# Mutating a nanobody against a TraR/DksA family regulator

The target was a TraR/DksA family transcriptional regulator from Gammaproteobacteria.

Target sequence: MVDRLDKLLTLKEELSARIAKINTELHNRRTSGKFSEQVVDRQNDDVLLNLKSEAEQELEQINHALTKIENSVYGICEKCHGKISSERLDAIPFAANCRNCFE

Starting nanobody, numbered sequentially: EVKLVESGGGLVQPGGSLRLSCAASGSLFPLSVMGWYRQTPGKQRDLVADILIDGSTKYGDSVKGRFTISRDNTKNTVYLQMNSLKPEDTAVYYCYGRYPDEPDYWGQGTQVTVSS

Computed backbone of the complex, before any changes:
Amino acid sequence: MVDRLDKLLTLKEELSARIAKINTELHNRRTSGKFSEQVVDRQNDDVLLNLKSEAEQELEQINHALTKIENSVYGICEKCHGKISSERLDAIPFAANCRNCFE
Amino acid sequence: EVKLVESGGGLVQPGGSLRLSCAASGSLFPLSVMGWYRQTPGKQRDLVADILIDGSTKYGDSVKGRFTISRDNTKNTVYLQMNSLKPEDTAVYYCYGRYPDEPDYWGQGTQVTVSS
Repeated sequence: MVDRLDKLLTLKEELSARIAKINTELHNRRTSGKFSEQVVDRQNDDVLLNLKSEAEQELEQINHALTKIENSVYGICEKCHGKISSERLDAIPFAANCRNCFE
Repeated sequence: EVKLVESGGGLVQPGGSLRLSCAASGSLFPLSVMGWYRQTPGKQRDLVADILIDGSTKYGDSVKGRFTISRDNTKNTVYLQMNSLKPEDTAVYYCYGRYPDEPDYWGQGTQVTVSS
């Protein structure tokens, strides 16, 4: 429990910092004045927006797992109410469902 | 060590009602899941209903709309209100409790018999 809480908090910090860096880069590119830089920036903006979206989705799952800890239901599958295996939680600390219900 | 004690079983006519209770003792924290399975002779245990500490519920298909599960976390107790009882509800009803990192806890069972 404590080890997985530490893993979740570390992941949260890493993803939050990644999102902040992406936001800063998007802001800096949008203030460029040159047309050729704007065209390249739009192509790179799409990549950065996709990376941001992926990080935000994972962060949402991490925050959900932290809420489950607060509510004393961490490690319980949301679909079947069975236990999520230790192996699965070691690999994916924010898993909300057991392997059988995830598919 | 957690001990589960069931009460409220018995004999009832079809269409009648019963309320089962199950109290958990010997725990410092509310169980993450509490609920009921039932078993008829020669068959596997079937989920009747369970309820998470956060209030989320799950029901077996054959009891939806007739049975209501609830819990009182301050008393570490789960309740099963069984309405519109049918002969096929006749079974031994087992209380169970679950923490994520421990084996499940089980009561000794209480008989429910629905017969005229």

All structures and outcomes were computed rather than measured, with each effect judged by comparing predicted interfaces.

## Trial 1: Ser32Thr/Asp50Lys/Arg98Trp

In the starting nanobody, CDR1's Ser32 hydrogen-bonded to the backbone of target Ser72, CDR2's Asp50 to target His81, and CDR3's Arg98 to that histidine's backbone. Ser32 and Arg98 also lay against target Ile76. Replacing all three was predicted to be very harmful, so the start remained the working design. The model could not place the variant confidently, perhaps because added bulk and a reversed charge disrupted those bonds.

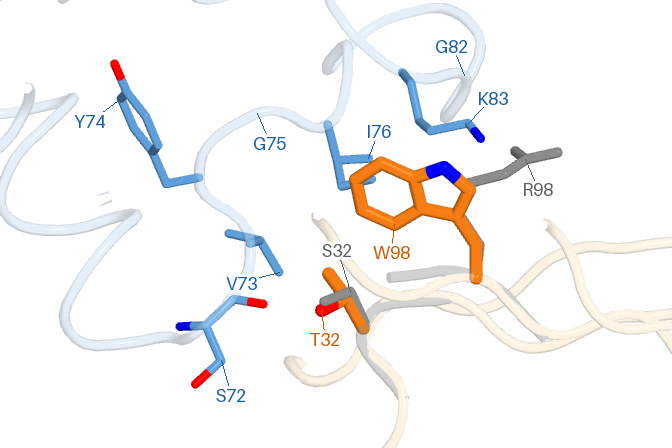
Arg98Trp and Ser32Thr overlaid on the earlier pose near target Ser72, Ile76 and Lys83, with old side chains gray, new ones orange and target residues blue. These views use one predicted model apiece and draw its polar contacts as dashes; a bond that most other predictions lack is treated as absent in the text.

## Trial 2: Ile53Leu

The binder's Ile53, in CDR2, rested on target Ser72. Changing it to leucine was predicted to be helpful, and this became the working design. Leu53 kept the contact, while neighbouring Asp54 gained one with target Asn71. Moving the side chain's branch away from the backbone may have let the loop settle better.

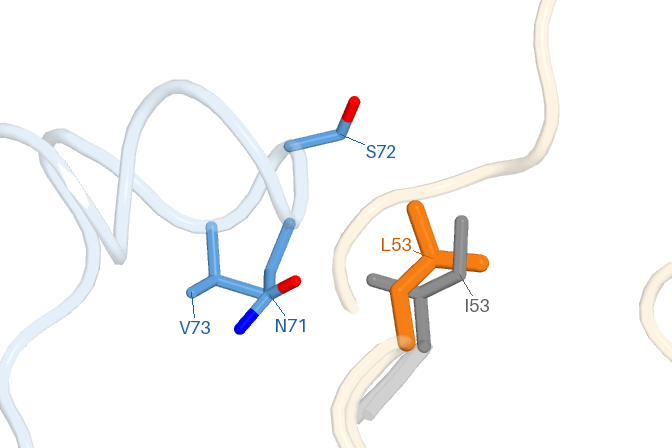
Ile53Leu beside target Asn71, Ser72 and Val73.

## Trial 3: Thr57Gln/Arg98Val/Glu102Trp

Binder Thr57 only grazed target His81, Arg98 spanned target Ile76, His81, Gly82 and Lys83, and Glu102 bonded to Lys83 through its own backbone. By the model, the triple mutant was less likely to bind, and it was dropped. Gln57 and Trp102 preserved the old contacts, but Val98 reached only Lys83. Binder Lys58 and Pro100 also lost target Cys80 and Gly75, respectively. Shortening the arginine was the likeliest cause.

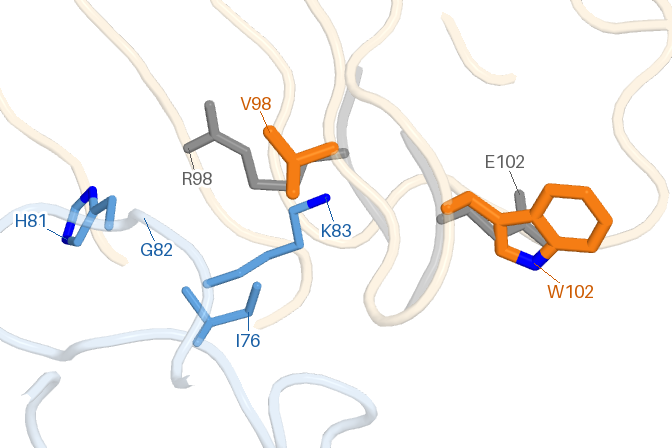
Arg98Val and Glu102Trp with target Ile76, His81, Gly82 and Lys83.

## Trial 4: Phe29Ser/Leu52Val/Thr57Trp

The binder's Phe29, in CDR1, had no lasting contact, Leu52 sat against target Val73, Ile76 and His81, and Thr57 skimmed His81. Together the mutations were predicted to be helpful, giving a new working design. Ser29 stayed clear of the target, Val52 gave up Ile76, and Trp57 remained peripheral. Binder Val33 gained His81, while Leu53 and Asp54 loosened from target Ser72 and Asn71. These contacts did not explain the gain.

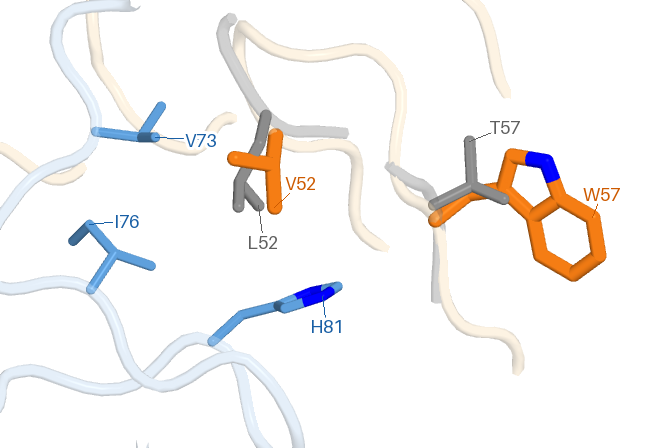
Leu52Val and Thr57Trp near target Val73, Ile76 and His81.

## Trial 5: Val33Asn/Tyr99His/Asp101Tyr

Binder Val33, in CDR1, nestled against target Ile76 and His81. In CDR3, Tyr99 brushed target Lys83 and Asp101 made no consistent contact. The model rated this combination far less likely to bind, and it was discarded. No reliable complex emerged. A polar amide beside the hydrophobic Ile76 was a plausible cause, though the CDR3 mutations may have contributed.

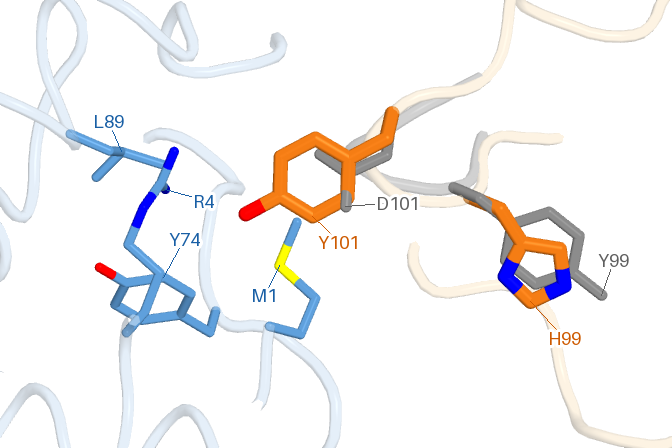
Asp101Tyr and Tyr99His superimposed on the earlier pose, with target Met1, Arg4, Tyr74 and Leu89.

## Trial 6: Ser32Tyr/Leu53Gly/Asp104Glu

Binder Ser32 bonded to the target's Ser72 backbone, Leu53 lay loosely along target Asn71 to Val73, and Asp104 formed a salt bridge with target Lys83. The mutations were predicted to be severely harmful and were not kept. The binder's placement became uncertain. Tyrosine may have been too large for serine's niche, while glycine could have loosened CDR2 and the longer glutamate misaligned the salt bridge.

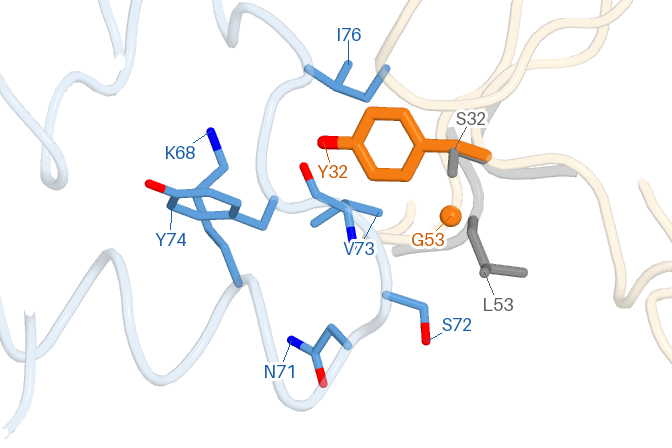
Ser32Tyr and Leu53Gly overlaid on the earlier pose near target Asn71, Ser72, Val73 and Ile76.

## Trial 7: Asp54Asn

The binder's Asp54 made only glancing contact with target Val73. Swapping its acid for an amide was predicted to be harmless, with no clear benefit, so the working design stood. Asn54 touched Val73 just as lightly, and binder Ser56 gained a hydrogen bond to target His81. The charge here apparently mattered little.

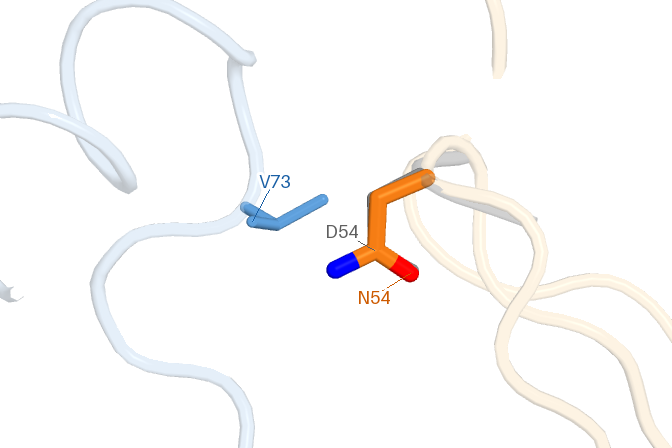
Asp54Asn next to target Val73.

## Trial 8: Lys58Asp/Arg98Ser/Pro103Thr

Binder Lys58 leaned on target Cys80 and His81, Arg98 stretched from target Ile76 to Lys83, and Pro103 grazed Lys83. This variant was much less likely to bind, by the model, and was set aside. Asp58 only skimmed target Lys79 and His81, Ser98 and Thr103 only skimmed Lys83, and binder Val33 lost His81. Lysine and arginine offer long hydrocarbon stems as well as charge, and their short replacements probably could not cover the same surface.

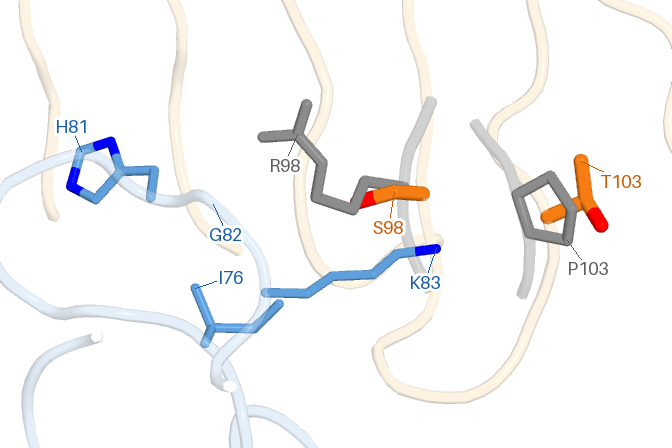
Arg98Ser and Pro103Thr with target Ile76, His81, Gly82 and Lys83.

## Trial 9: Tyr99Phe/Asp101Gln/Pro103Ile

These binder positions lay at the interface's edge, where Tyr99 and Pro103 brushed target Lys83 and Asp101 had no regular partner. The prediction was that the set was harmful, and the working design was retained. Phe99 and Ile103 still brushed Lys83, and Gln101 just reached target Met1 and Arg4. The contacts offered no explanation, although removing a proline could have relaxed CDR3's shape.

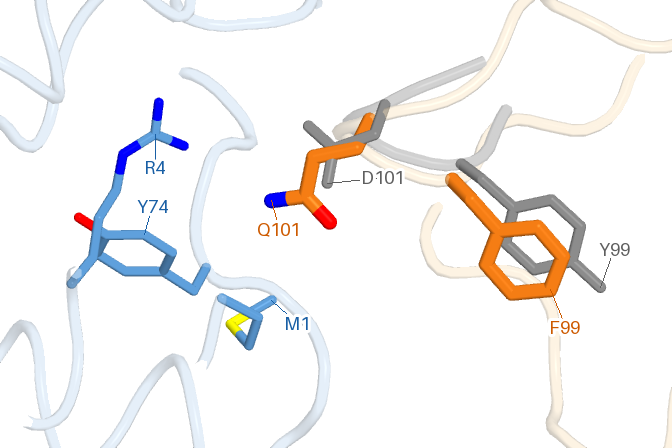
Asp101Gln and Tyr99Phe near target Met1, Arg4 and Tyr74.

## Trial 10: Val52Leu/Leu53Ile/Trp57Thr

Binder Val52 contacted target Val73 and His81, while Leu53 lightly touched target Asn71 to Val73, and Trp57 grazed His81. Restoring the starting residues at all three positions was predicted to be harmful, so the reversion was rejected. Leu52 regained target Ile76 and Ile53 settled onto Ser72 and Val73, though binder Val33 lost His81. Closer CDR2 packing was evidently not enough, and the result agreed with trial 2's preference for leucine over isoleucine at 53.

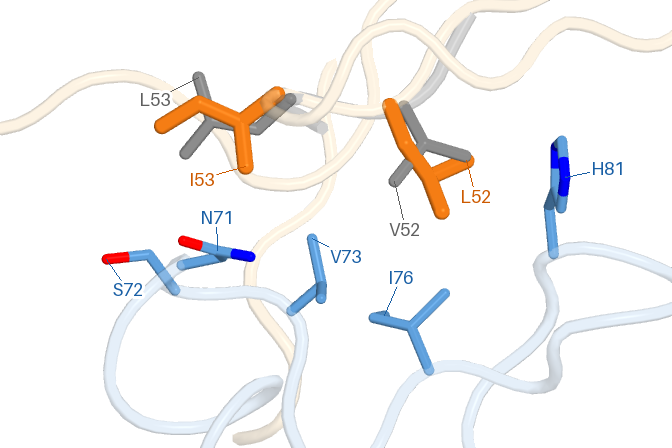
Val52Leu and Leu53Ile beside target Ser72, Val73, Ile76 and His81.

## Trial 11: Ser32Arg/Asp50Glu/Val52Ile

Binder Ser32 and Asp50 hydrogen-bonded to target Ser72 and His81, respectively, and Val52 lay against target Val73 and His81. Enlarging all three made binding far less likely, by the model, and the variant was abandoned. It had no dependable docking position. Arginine may have crowded the surface, and glutamate, despite keeping the charge, may have overshot His81.

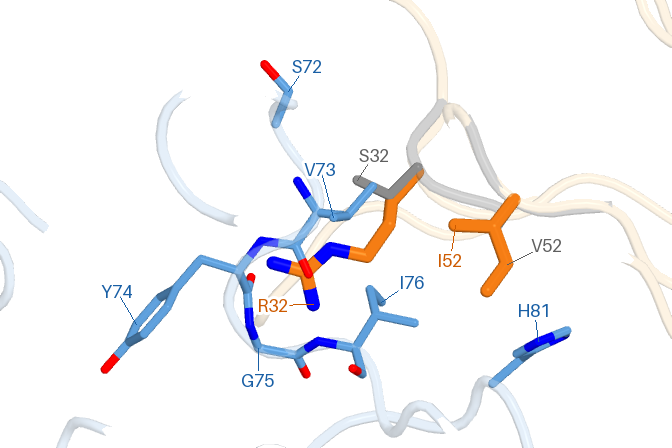
Ser32Arg and Val52Ile superimposed on the earlier pose near target Ser72, Val73, Ile76 and His81.

## Trial 12: Val33Asp/Ser56Asn/Glu102Leu

The binder's Val33 touched target Ile76 and His81, Ser56 skimmed His81, and Glu102's backbone bonded to target Lys83. These mutations were predicted to be highly harmful, leaving the working design unchanged. The model found no convincing arrangement. Burying a charge against Ile76 would be costly, which made Val33Asp the leading suspect, though it was not tested alone.

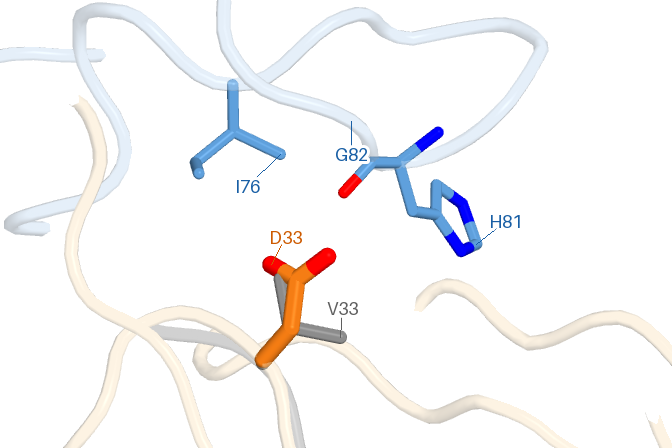
Val33Asp overlaid on the earlier pose beside target Ile76, His81 and Gly82.

## Trial 13: Val52Leu/Leu53Ala/Asp54Asn

In CDR2, Val52 met target Val73 and His81, Leu53 brushed target Asn71 to Val73, and Asp54 grazed Val73. By the model, this variant was more likely to bind, and it became the working design. Leu52 recovered target Ile76, Ala53 kept a light touch, and Asn54 packed against Asn71 and Val73. Binder Val33 lost His81, and Arg98 lost target Gly82. Since Asp54Asn alone had changed little and Val52Leu had appeared in a harmful set, the benefit may have depended on the combination, with alanine making room for its neighbours.

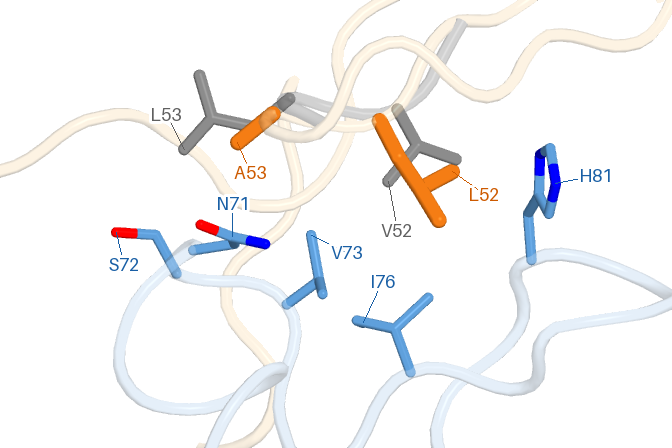
Val52Leu and Leu53Ala with target Asn71, Val73, Ile76 and His81.

## Trial 14: Ser32Thr/Val33Ile/Asp104Glu

Binder Ser32 and Val33 both touched target Ile76, Ser32 also bonded to the target's Ser72 backbone, and Asp104 paired with target Lys83. Each mutation added one carbon while preserving the chemistry. Together they were predicted to be very harmful, and none was adopted. The model no longer settled on a pose, suggesting that at least one of these positions had little room to spare.

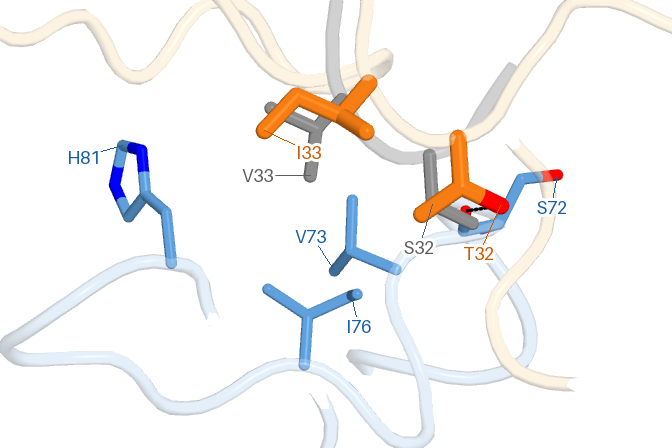
Ser32Thr and Val33Ile near target Ser72, Val73, Ile76 and His81.

## Trial 15: Ala53Met/Lys58Asp/Pro100Ile

The binder's Ala53 lightly met target Asn71 to Val73, Lys58 rested on target Cys80 and His81, and Pro100 covered target Gly75 and Ile76. The model judged the mutant far less likely to bind, so it was passed over. Its position could not be assigned confidently. Lys58Asp had weakened packing in trial 8, and isoleucine may have fitted poorly where proline's compact ring had been.

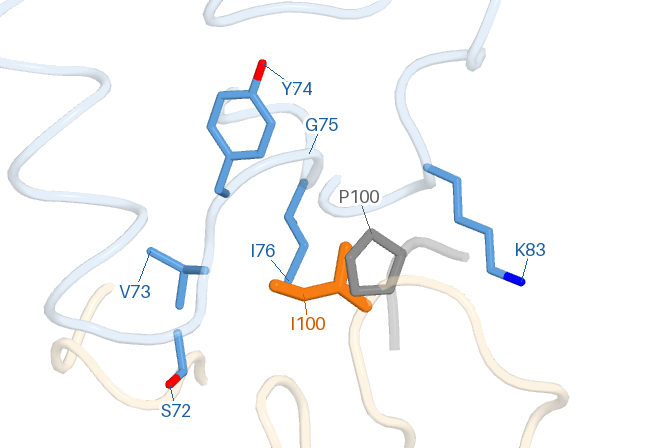
Pro100Ile superimposed on the earlier pose beside target Gly75, Ile76 and Lys83.

## Trial 16: Pro30Gly/Ser32Ala/Arg98Ile

Binder Pro30 grazed target Ser72, Ser32 bonded to that residue's backbone, and Arg98 engaged target Ile76, His81 and Lys83. The combination was predicted to be harmful and was not carried forward. Gly30 lost contact, Ala32 kept Ile76 without the hydrogen bond, and Ile98 retained only Lys83. Binder Pro100 left target Gly75, while Asp101 gained a hydrogen bond to target Ser86. That peripheral bond apparently could not make up for the central losses.

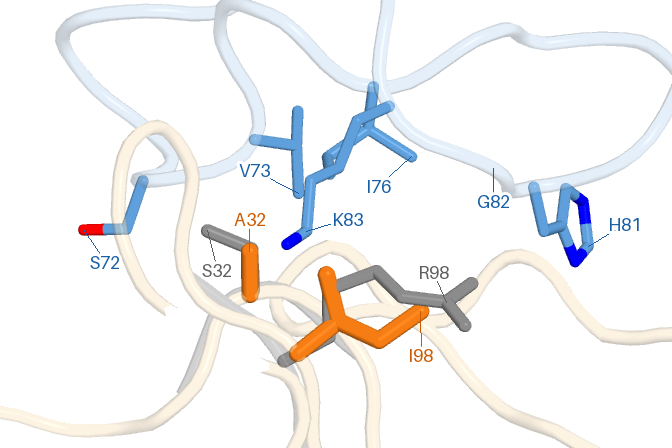
Arg98Ile and Ser32Ala with target Ser72, Ile76, His81 and Lys83.

## Trial 17: Asp50Asn/Ser56Gly/Asp104Pro

Binder Asp50 hydrogen-bonded to target His81, Ser56 brushed the same residue, and Asp104 formed the salt bridge to target Lys83. Binding was much less likely after these mutations, by the model, and the working design stayed. The nanobody docked differently, with Asn50 bonded to target Glu54, Pro104 against target Leu51, and Gly56 out of contact. Removing both acids probably released it from the original site.

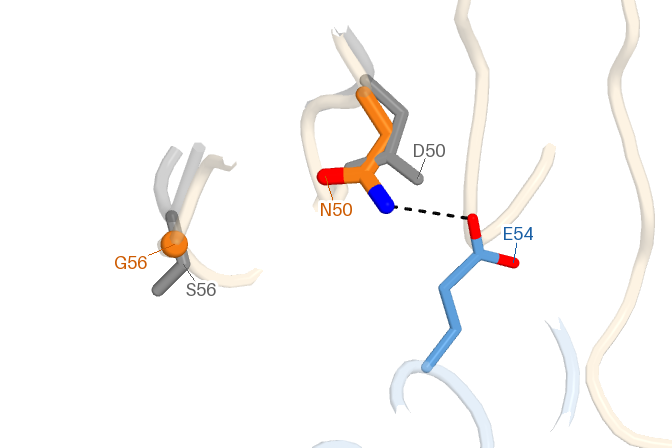
Asp50Asn and Ser56Gly near target Glu54, with the earlier binder overlaid on the new pose.

## The final design

The best design came from trial 13 and differed from the start by Phe29Ser/Ile53Ala/Asp54Asn/Thr57Trp. By the model, it was far more likely to bind than the starting nanobody, and its interface was confidently predicted.

Final sequence: EVKLVESGGGLVQPGGSLRLSCAASGSLSPLSVMGWYRQTPGKQRDLVADILANGSWKYGDSVKGRFTISRDNTKNTVYLQMNSLKPEDTAVYYCYGRYPDEPDYWGQGTQVTVSS

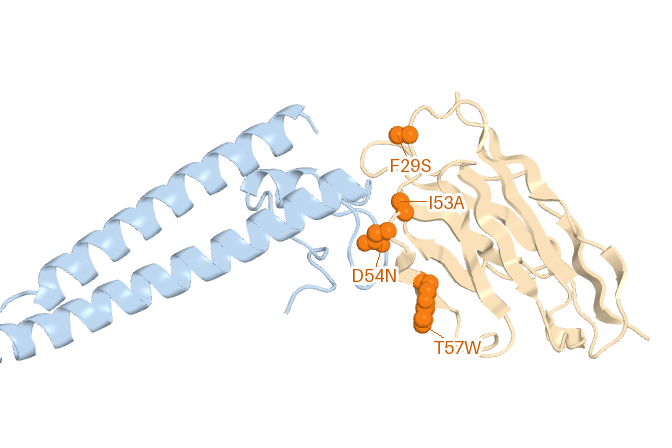
The whole final complex, with the target pale blue, the binder pale orange and side chains that differ from the start as orange spheres.

## What this target wants from a binder

The predictions favored covering the target's largely loop region from Asn71 to Lys83, centred on Ile76 and His81. Most mutations came in groups, so individual preferences remain inferences.

Around target Ile76, the model favored a small hydroxyl at binder position 32 to bond with the target's Ser72 backbone, a compact hydrophobic valine at 33, and proline at 100. For target His81, it favored the binder's short acidic Asp50 and long Arg98, with Lys58 extending over target Cys80. Target Lys83 was held by a salt bridge from binder Asp104 and a backbone bond from position 102.

Every improvement involved CDR2. There the predictions favored leucine or valine at 52, with the best design combining Leu52, a small Ala53 and an Asn54 that reached target Asn71 and Val73. Ser29 and Trp57 were carried along without an identifiable role.

The predictions argued against extra bulk at binder position 32, polar or larger residues at 33, shorter side chains at 58, any tested replacement for Arg98, and lengthening or neutralizing the acids at 50 and 104.